# A nanobody against an Mth938-like domain-containing protein

The binder covers a largely helical surface of an Mth938-like domain-containing protein from Betaproteobacteria. Neighbouring strand and loop residues complete the patch, which mixes charged, polar and hydrophobic side chains.

Target sequence: MKLQLDRPDGLNTFTAYGEGYVSVNGIRHSCNLAVLPERLIPDWTQATFDTLRVEDFAWLASLDAEIILLGTGNRLRFPTPDLMRPLAQAQKGLEVMDLPAACRTYNVLIGEGRKVAAGLLLA

Starting nanobody (VHH): QVQLQESGGGLVQAGGSLRLSCAASGSTSSIFRMGWYRQAPGKEREFVAAIYSVGITSYADSVKGRFTISRDNAKNTVYLQMNSLKPEDTAVYYCAVRDLERPGEKYWGQGTQVTVSS

Computed backbone of the complex, before any changes:
């Protein structure tokens, strides 16, 4: 799926997604990827959704962003509340969605000038 | 690069207390997790305690209620207050950090010996 969005110059935006990949600024990535407006962090976790731990959420909470998107891959799945505690302690919003929704939502929020980061699981 | 320097180890009687320190220097701005591990002779290194930049703490079951981890952000230093020490706490204690850029990797200190005598 290719994405058609107005984007700010020089910022990371999703330009495509598909099975097992996302593209950021035209470059394909096939790993669990964290995306911020000005940086990419490949392999931000070695976990699958079912092996996510509180440390993964503490890592997300430490990012320089106000809104954190968790993309759960090809289907929507919700972490337990205990896992999400670091986001609450950091007073950051966490939005959980599947991969396509995470890519689209990130691009919208970037276009609105919001401080957003997306932590993506590809499966 | 991050450099880690542990201190505060030594010999203590069972029931006593020690406070370990680990000072981080170098490229410290991206550290999100600082923690302690320990290794007794002939055993694998095991997790003891960690503190995250967001203030969350975590402890191994064997030390809960006896050990307290804390951090001084101005000094990039993590502390482990160890109370009610037992002979089975005898080990080399290692400081470890993880940073935001390579979250799957740990950076280790050289270790400090803690010996608890009966």
């Amino acid at each position: 799926m290719k994405l058609q969005l107005d984007r700010p110059d020089g910022l990371n935006t999703f330009t495509a997604y598909g099975e097992g990949y996302v593209s950021v600024n035209g470059i394909r990535h096939s790993c669990n990827l964290a995306v911020l407006p000005e940086r990419l962090i490949p392999d931000w976790t070695q976990a699958t959704f079912d092996t996510l731990r509180v440390e993964d959420f503490a890592w997300l909470a430490s990012l320089d962003a106000e809104i954190i998107l968790l993309g759960t891959g090809n289907r929507l799945r919700f972490p337990t509340p205990d896992l999400m505690r670091p986001l609450a302690q950091a007073q950051k919003g966490l939005e959980v969605m599947d991969l396509p929704a995470a890519c689209r939502t990130y691009n919208v929020l970037i276009g609105e000038g919001r401080k957003v980061a997306a932590g993506l699981l590809l499966a | 690069q991050v450099q880690l320097q542990e201190s505060g180890g030594g010999l203590v009687q069972a029931g006593g207390s020690l406070r370990l320190s680990c000072a981080a220097s170098g490229s410290t701005s991206s550290i999100f997790r600082m923690g302690w591990y320990r290794q007794a002779p002939g055993k694998e290194r095991e997790f003891v305690a960690a503190i995250y930049s967001v203030g969350i703490t975590s402890y191994a079951d064997s030390v809960k209620g006896r050990f307290t981890i804390s951090r001084d952000n101005a000094k990039n230093t993590v502390y482990l207050q160890m109370n009610s020490l037992k002979p089975e706490d005898t080990a080399v204690y290692y400081c470890a950090v993880r940073d935001l850029e390579r979250p799957g990797e740990k950076y280790w200190g050289q270790g400090t010996q803690v010996t608890v005598s009966s």

Nothing here is measured in a lab: every structure and outcome is a model's prediction. Each variant is made from, and compared with, the incumbent, the best design so far. Residues are numbered sequentially along each chain, not by an antibody scheme.

## The three CDR loops

V54M, in the binder's CDR2, is less likely to bind than the starting design, by the model. It replaces a short, branched side chain with a longer, flexible one, but neither design is placed reliably on the target, so contacts cannot explain the result.

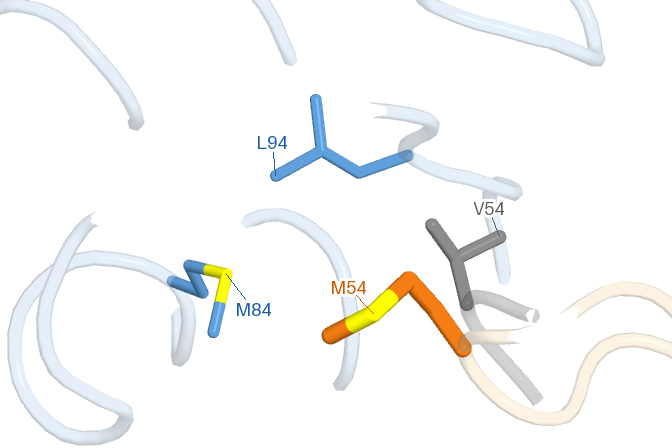
Binder V54M near target M84 and L94, with the old binder laid onto the new pose, the old side chain gray, the new one orange and target residues blue. Throughout, dashed lines are the polar contacts of just the one model drawn; the description keeps to bonds found in a majority of the models.

F32L, in CDR1, also lowers the predicted chance of binding. The position loses its aromatic ring while staying hydrophobic, and the nanobody's placement remains uncertain.

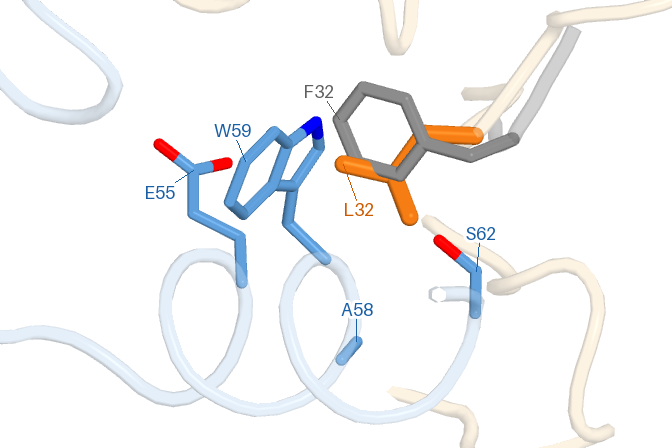
Binder F32L with target E55, A58, W59 and S62.

With P103S in CDR3, the model finds binding less likely. Serine frees the backbone from proline's constraint, but there is no dependable interface from which to read a cause.

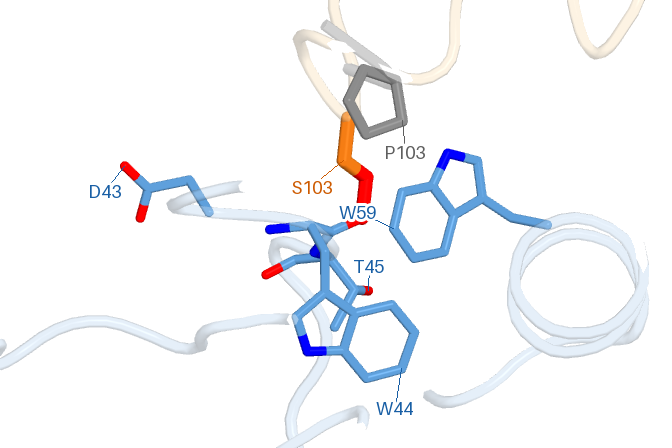
Binder P103S with target D43, W44, T45 and W59.

The CDR3 pair L100F and E101D is less likely to bind, by the model. One substitution enlarges a hydrophobic side chain and the other shortens an acid. Their effects cannot be separated, and the pose stays unresolved.

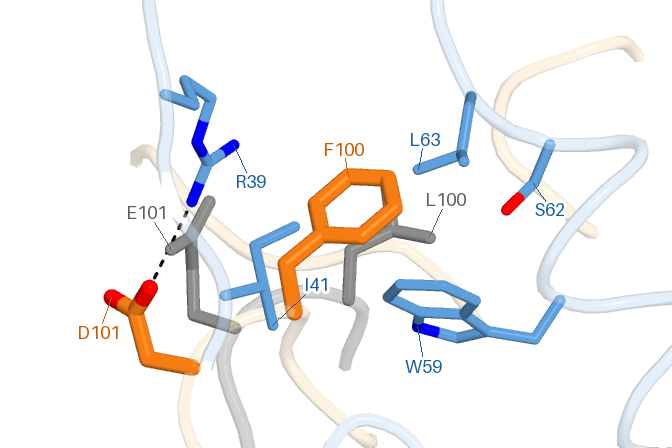
Binder L100F and E101D with target R39, I41, W59, S62 and L63.

Combining V54T in CDR2 with P103V in CDR3 reduces the modelled likelihood of binding. The variant gains a hydroxyl and loses a proline, with no trustworthy contacts to explain either. The starting design remains the incumbent.

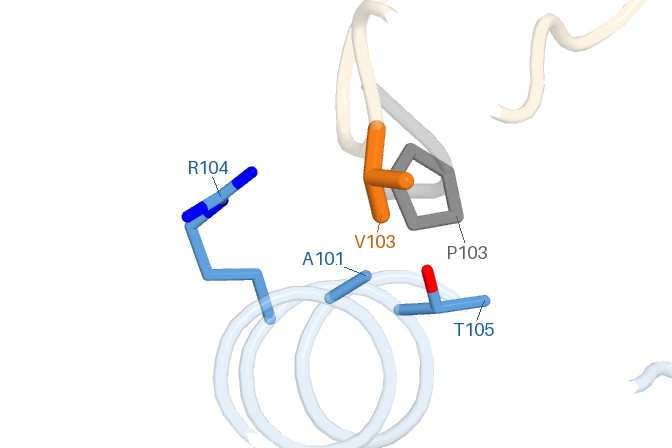
Binder P103V near target A101, R104 and T105, with the old binder laid onto the new pose.

S30D in CDR1, together with P103R in CDR3, makes the nanobody more likely to bind, by the model. It now takes a defined position, where binder D30 forms a salt bridge with R39 on a target strand, while binder R103 has no consistent partner. The charge pair plausibly helps locate the binder, although neither substitution is tested alone. Both are carried forward.

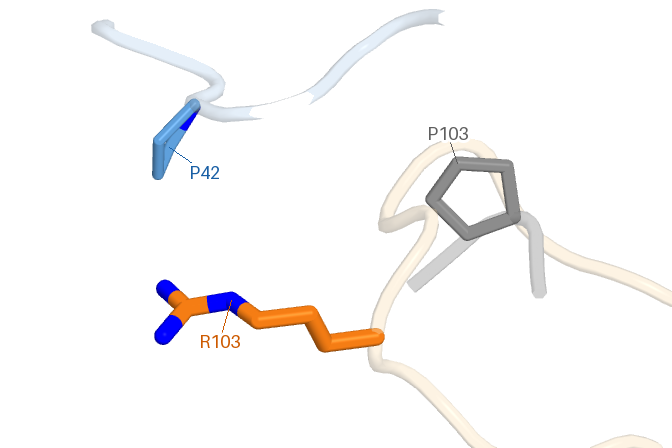
Binder P103R near target P42, with the old binder laid onto the new pose.

## The target's helices and the strand at R39

Y52L, in CDR2, leaves the binder less likely to bind in the prediction. The incumbent's tyrosine hydrogen-bonds to target E55 and lies against E55 and A58. Leucine offers neither the hydroxyl nor the flat ring, and either loss could explain why the variant has no clear placement.

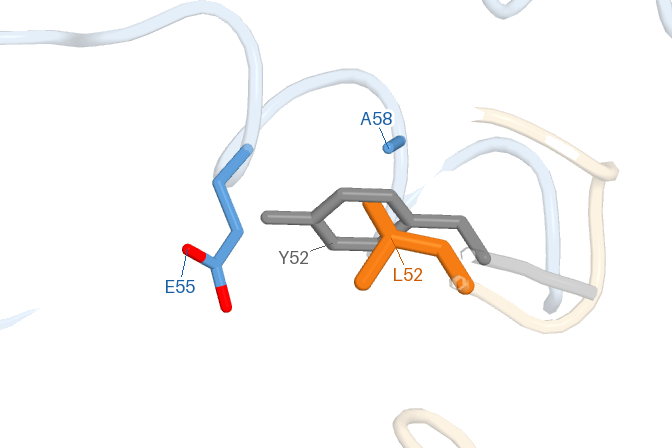
Binder Y52L with target E55 and A58.

The model rates E101F, in CDR3, as less likely to bind. Binder E101 gives target R39 a second salt bridge alongside that from D30, and with phenylalanine the pose becomes uncertain. Aromatic rings can stack against arginine, but here a negative charge appears to serve better.

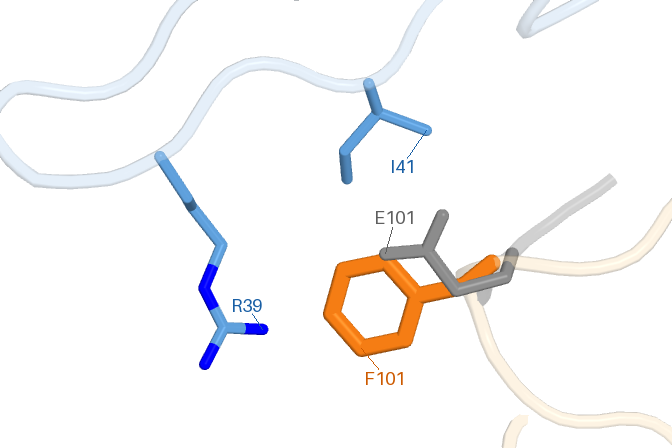
Binder E101F with target R39 and I41.

I56E, in CDR2, is far less likely to bind, by the model. Isoleucine rests against P86 and Q89 on a target helix, whereas the glutamate variant cannot be placed with confidence. A likely reason is the cost of stripping water from a carboxylate at a spot suited to nonpolar packing.

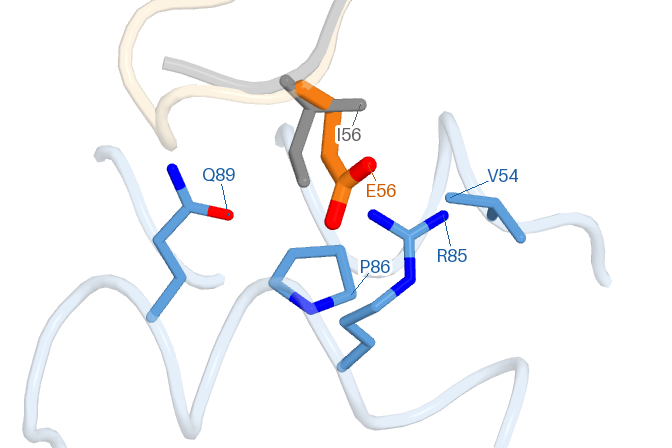
Binder I56E with the target's V54, R85, P86 and Q89, the variant laid onto the earlier design's pose.

Predicted binding becomes less likely with D30Y in CDR1. Tyrosine cannot reproduce aspartate's salt bridge to target R39, and the defined pose is lost. As at binder position 101, the result suggests that this arginine favors an acid over a ring.

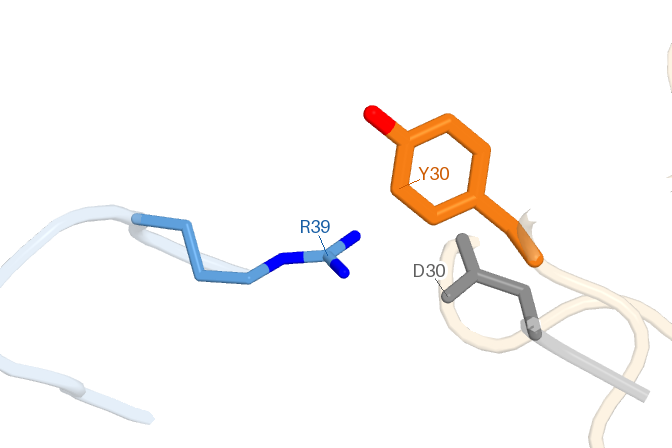
Binder D30Y with target R39.

F32G, also in CDR1, makes binding far less likely according to the model. Phenylalanine sits against target E55 and W59; with glycine, no reliable arrangement emerges. Removing the side chain probably leaves a gap beside the tryptophan and may also loosen the loop.

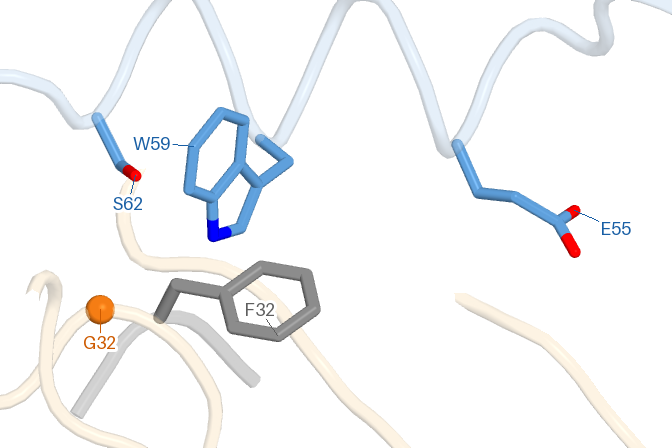
Binder F32G with target E55, W59 and S62.

The CDR2 variant V54S is less likely to bind, by the model. Valine contacts the methyl groups of target A61 and A90, while the serine variant has no settled position. A small polar residue is presumably a poor cover for this nonpolar patch. The incumbent still carries only S30D and P103R.

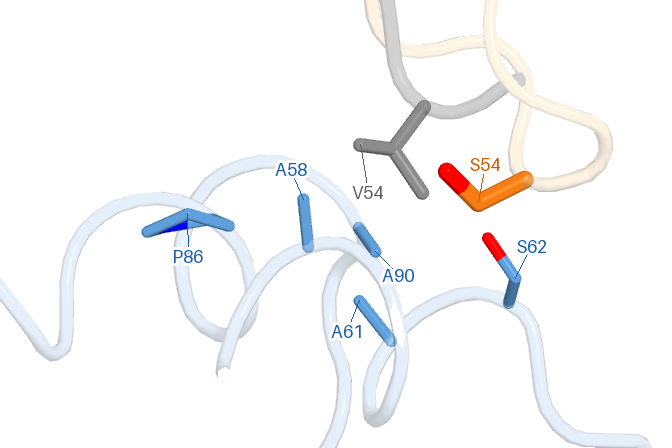
Binder V54S with target A58, A61, S62, P86 and A90.

## CDR3 at target E55

R98K raises the modelled likelihood of binding. Lysine keeps the salt bridge that arginine makes with target E55, and binder R33, in CDR1, gains one to the same glutamate. The smaller charged group may leave room for both partners to approach, so even a conservative substitution can alter what a neighbouring loop does. K98 joins the incumbent.

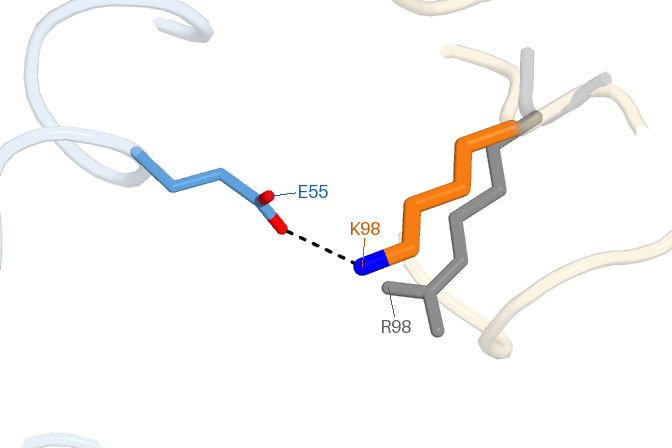
Binder R98K with target E55.

## CDR2 against the helical face

On this incumbent, V54M is more likely to bind, by the model. Where valine touches target A61 and A90, methionine reaches A58, P86, Q89 and A90. Elsewhere, binder I56 gains packing against target R85, and binder R103 against target D56. The longer, pliable side chain seems to fill the space between the helices better, and it is kept.

The same substitution lowers the prediction for the starting design. Its benefit therefore appears to depend on the other substitutions first establishing a pose that brings methionine to this patch.

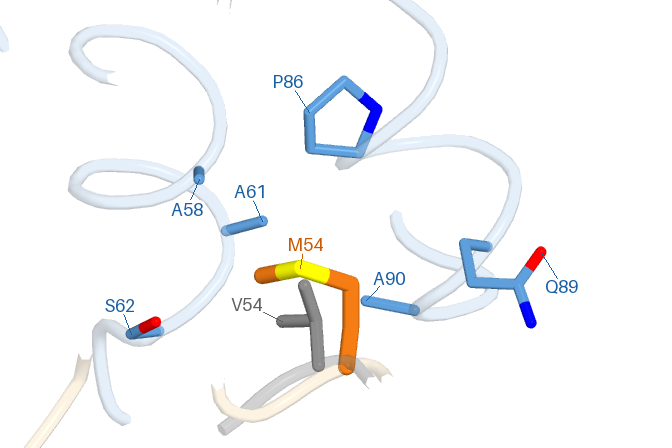
Binder V54M with target A58, A61, S62, P86, Q89 and A90.

S53G leaves the nanobody about as likely to bind as before, by the model. Serine hydrogen-bonds to target S62, and glycine makes no lasting contact. That bond may be worth little more than the bonds to water it replaces, or added flexibility may offset its loss. The incumbent retains S53.

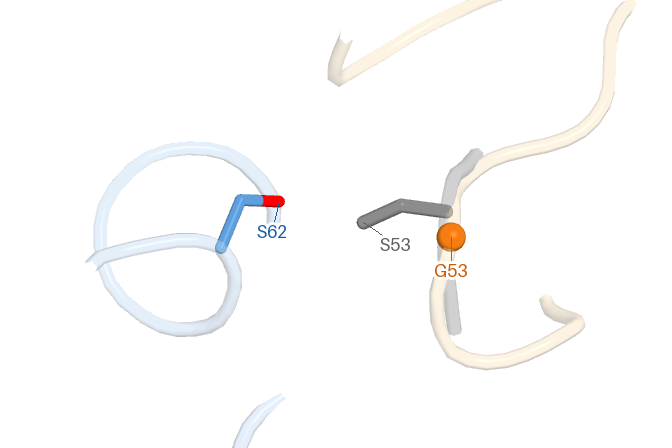
Binder S53G with target S62.

## The whole interface

The best design carries S30D, V54M, R98K and P103R. By the model, it is far more likely to bind than the starting nanobody, and its interface is predicted with confidence.

Final sequence: QVQLQESGGGLVQAGGSLRLSCAASGSTSDIFRMGWYRQAPGKEREFVAAIYSMGITSYADSVKGRFTISRDNAKNTVYLQMNSLKPEDTAVYYCAVKDLERRGEKYWGQGTQVTVSS

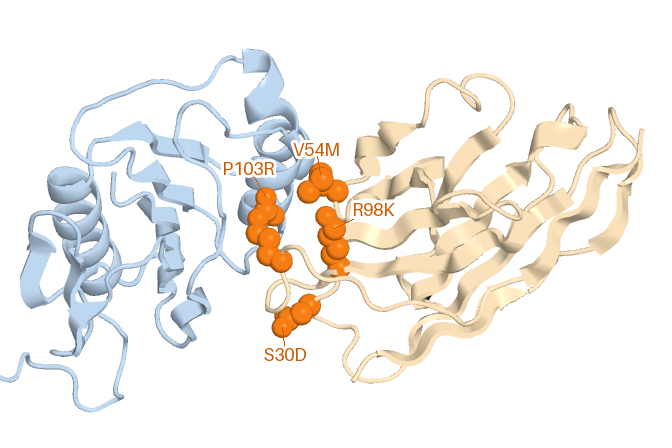
The final complex, with the target pale blue, the binder pale orange and side chains that differ from the start as orange spheres.

The predictions favor a binder that combines hydrophobic packing with matched charges. Target R39 is best met by acids at binder positions 30 and 101. Target E55 takes positive partners at 33 and 98, with lysine preferred to arginine at 98. In the final model, binder R103 forms a salt bridge with target D56, hydrogen-bonds to the W44 backbone and lies against W59, although its own contribution is never isolated.

For packing, the predictions favor phenylalanine at binder position 32 against target W59, and tyrosine at 52 against target E55 and A58. Binder L100 adds contact with target W59 and L63, along with a backbone hydrogen bond to W59. The helical patch around target P86 suits nonpolar side chains: isoleucine at binder position 56 and, once the pose is established, methionine at 54. The hydrogen bond from binder S53 appears dispensable.

The changes to avoid most, by the model, are removing the side chain at 32 and placing an acid at 56. The predictions also disfavor replacing either R39-facing acid with an aromatic residue, trading the tyrosine at 52 for leucine, and making position 54 small and polar.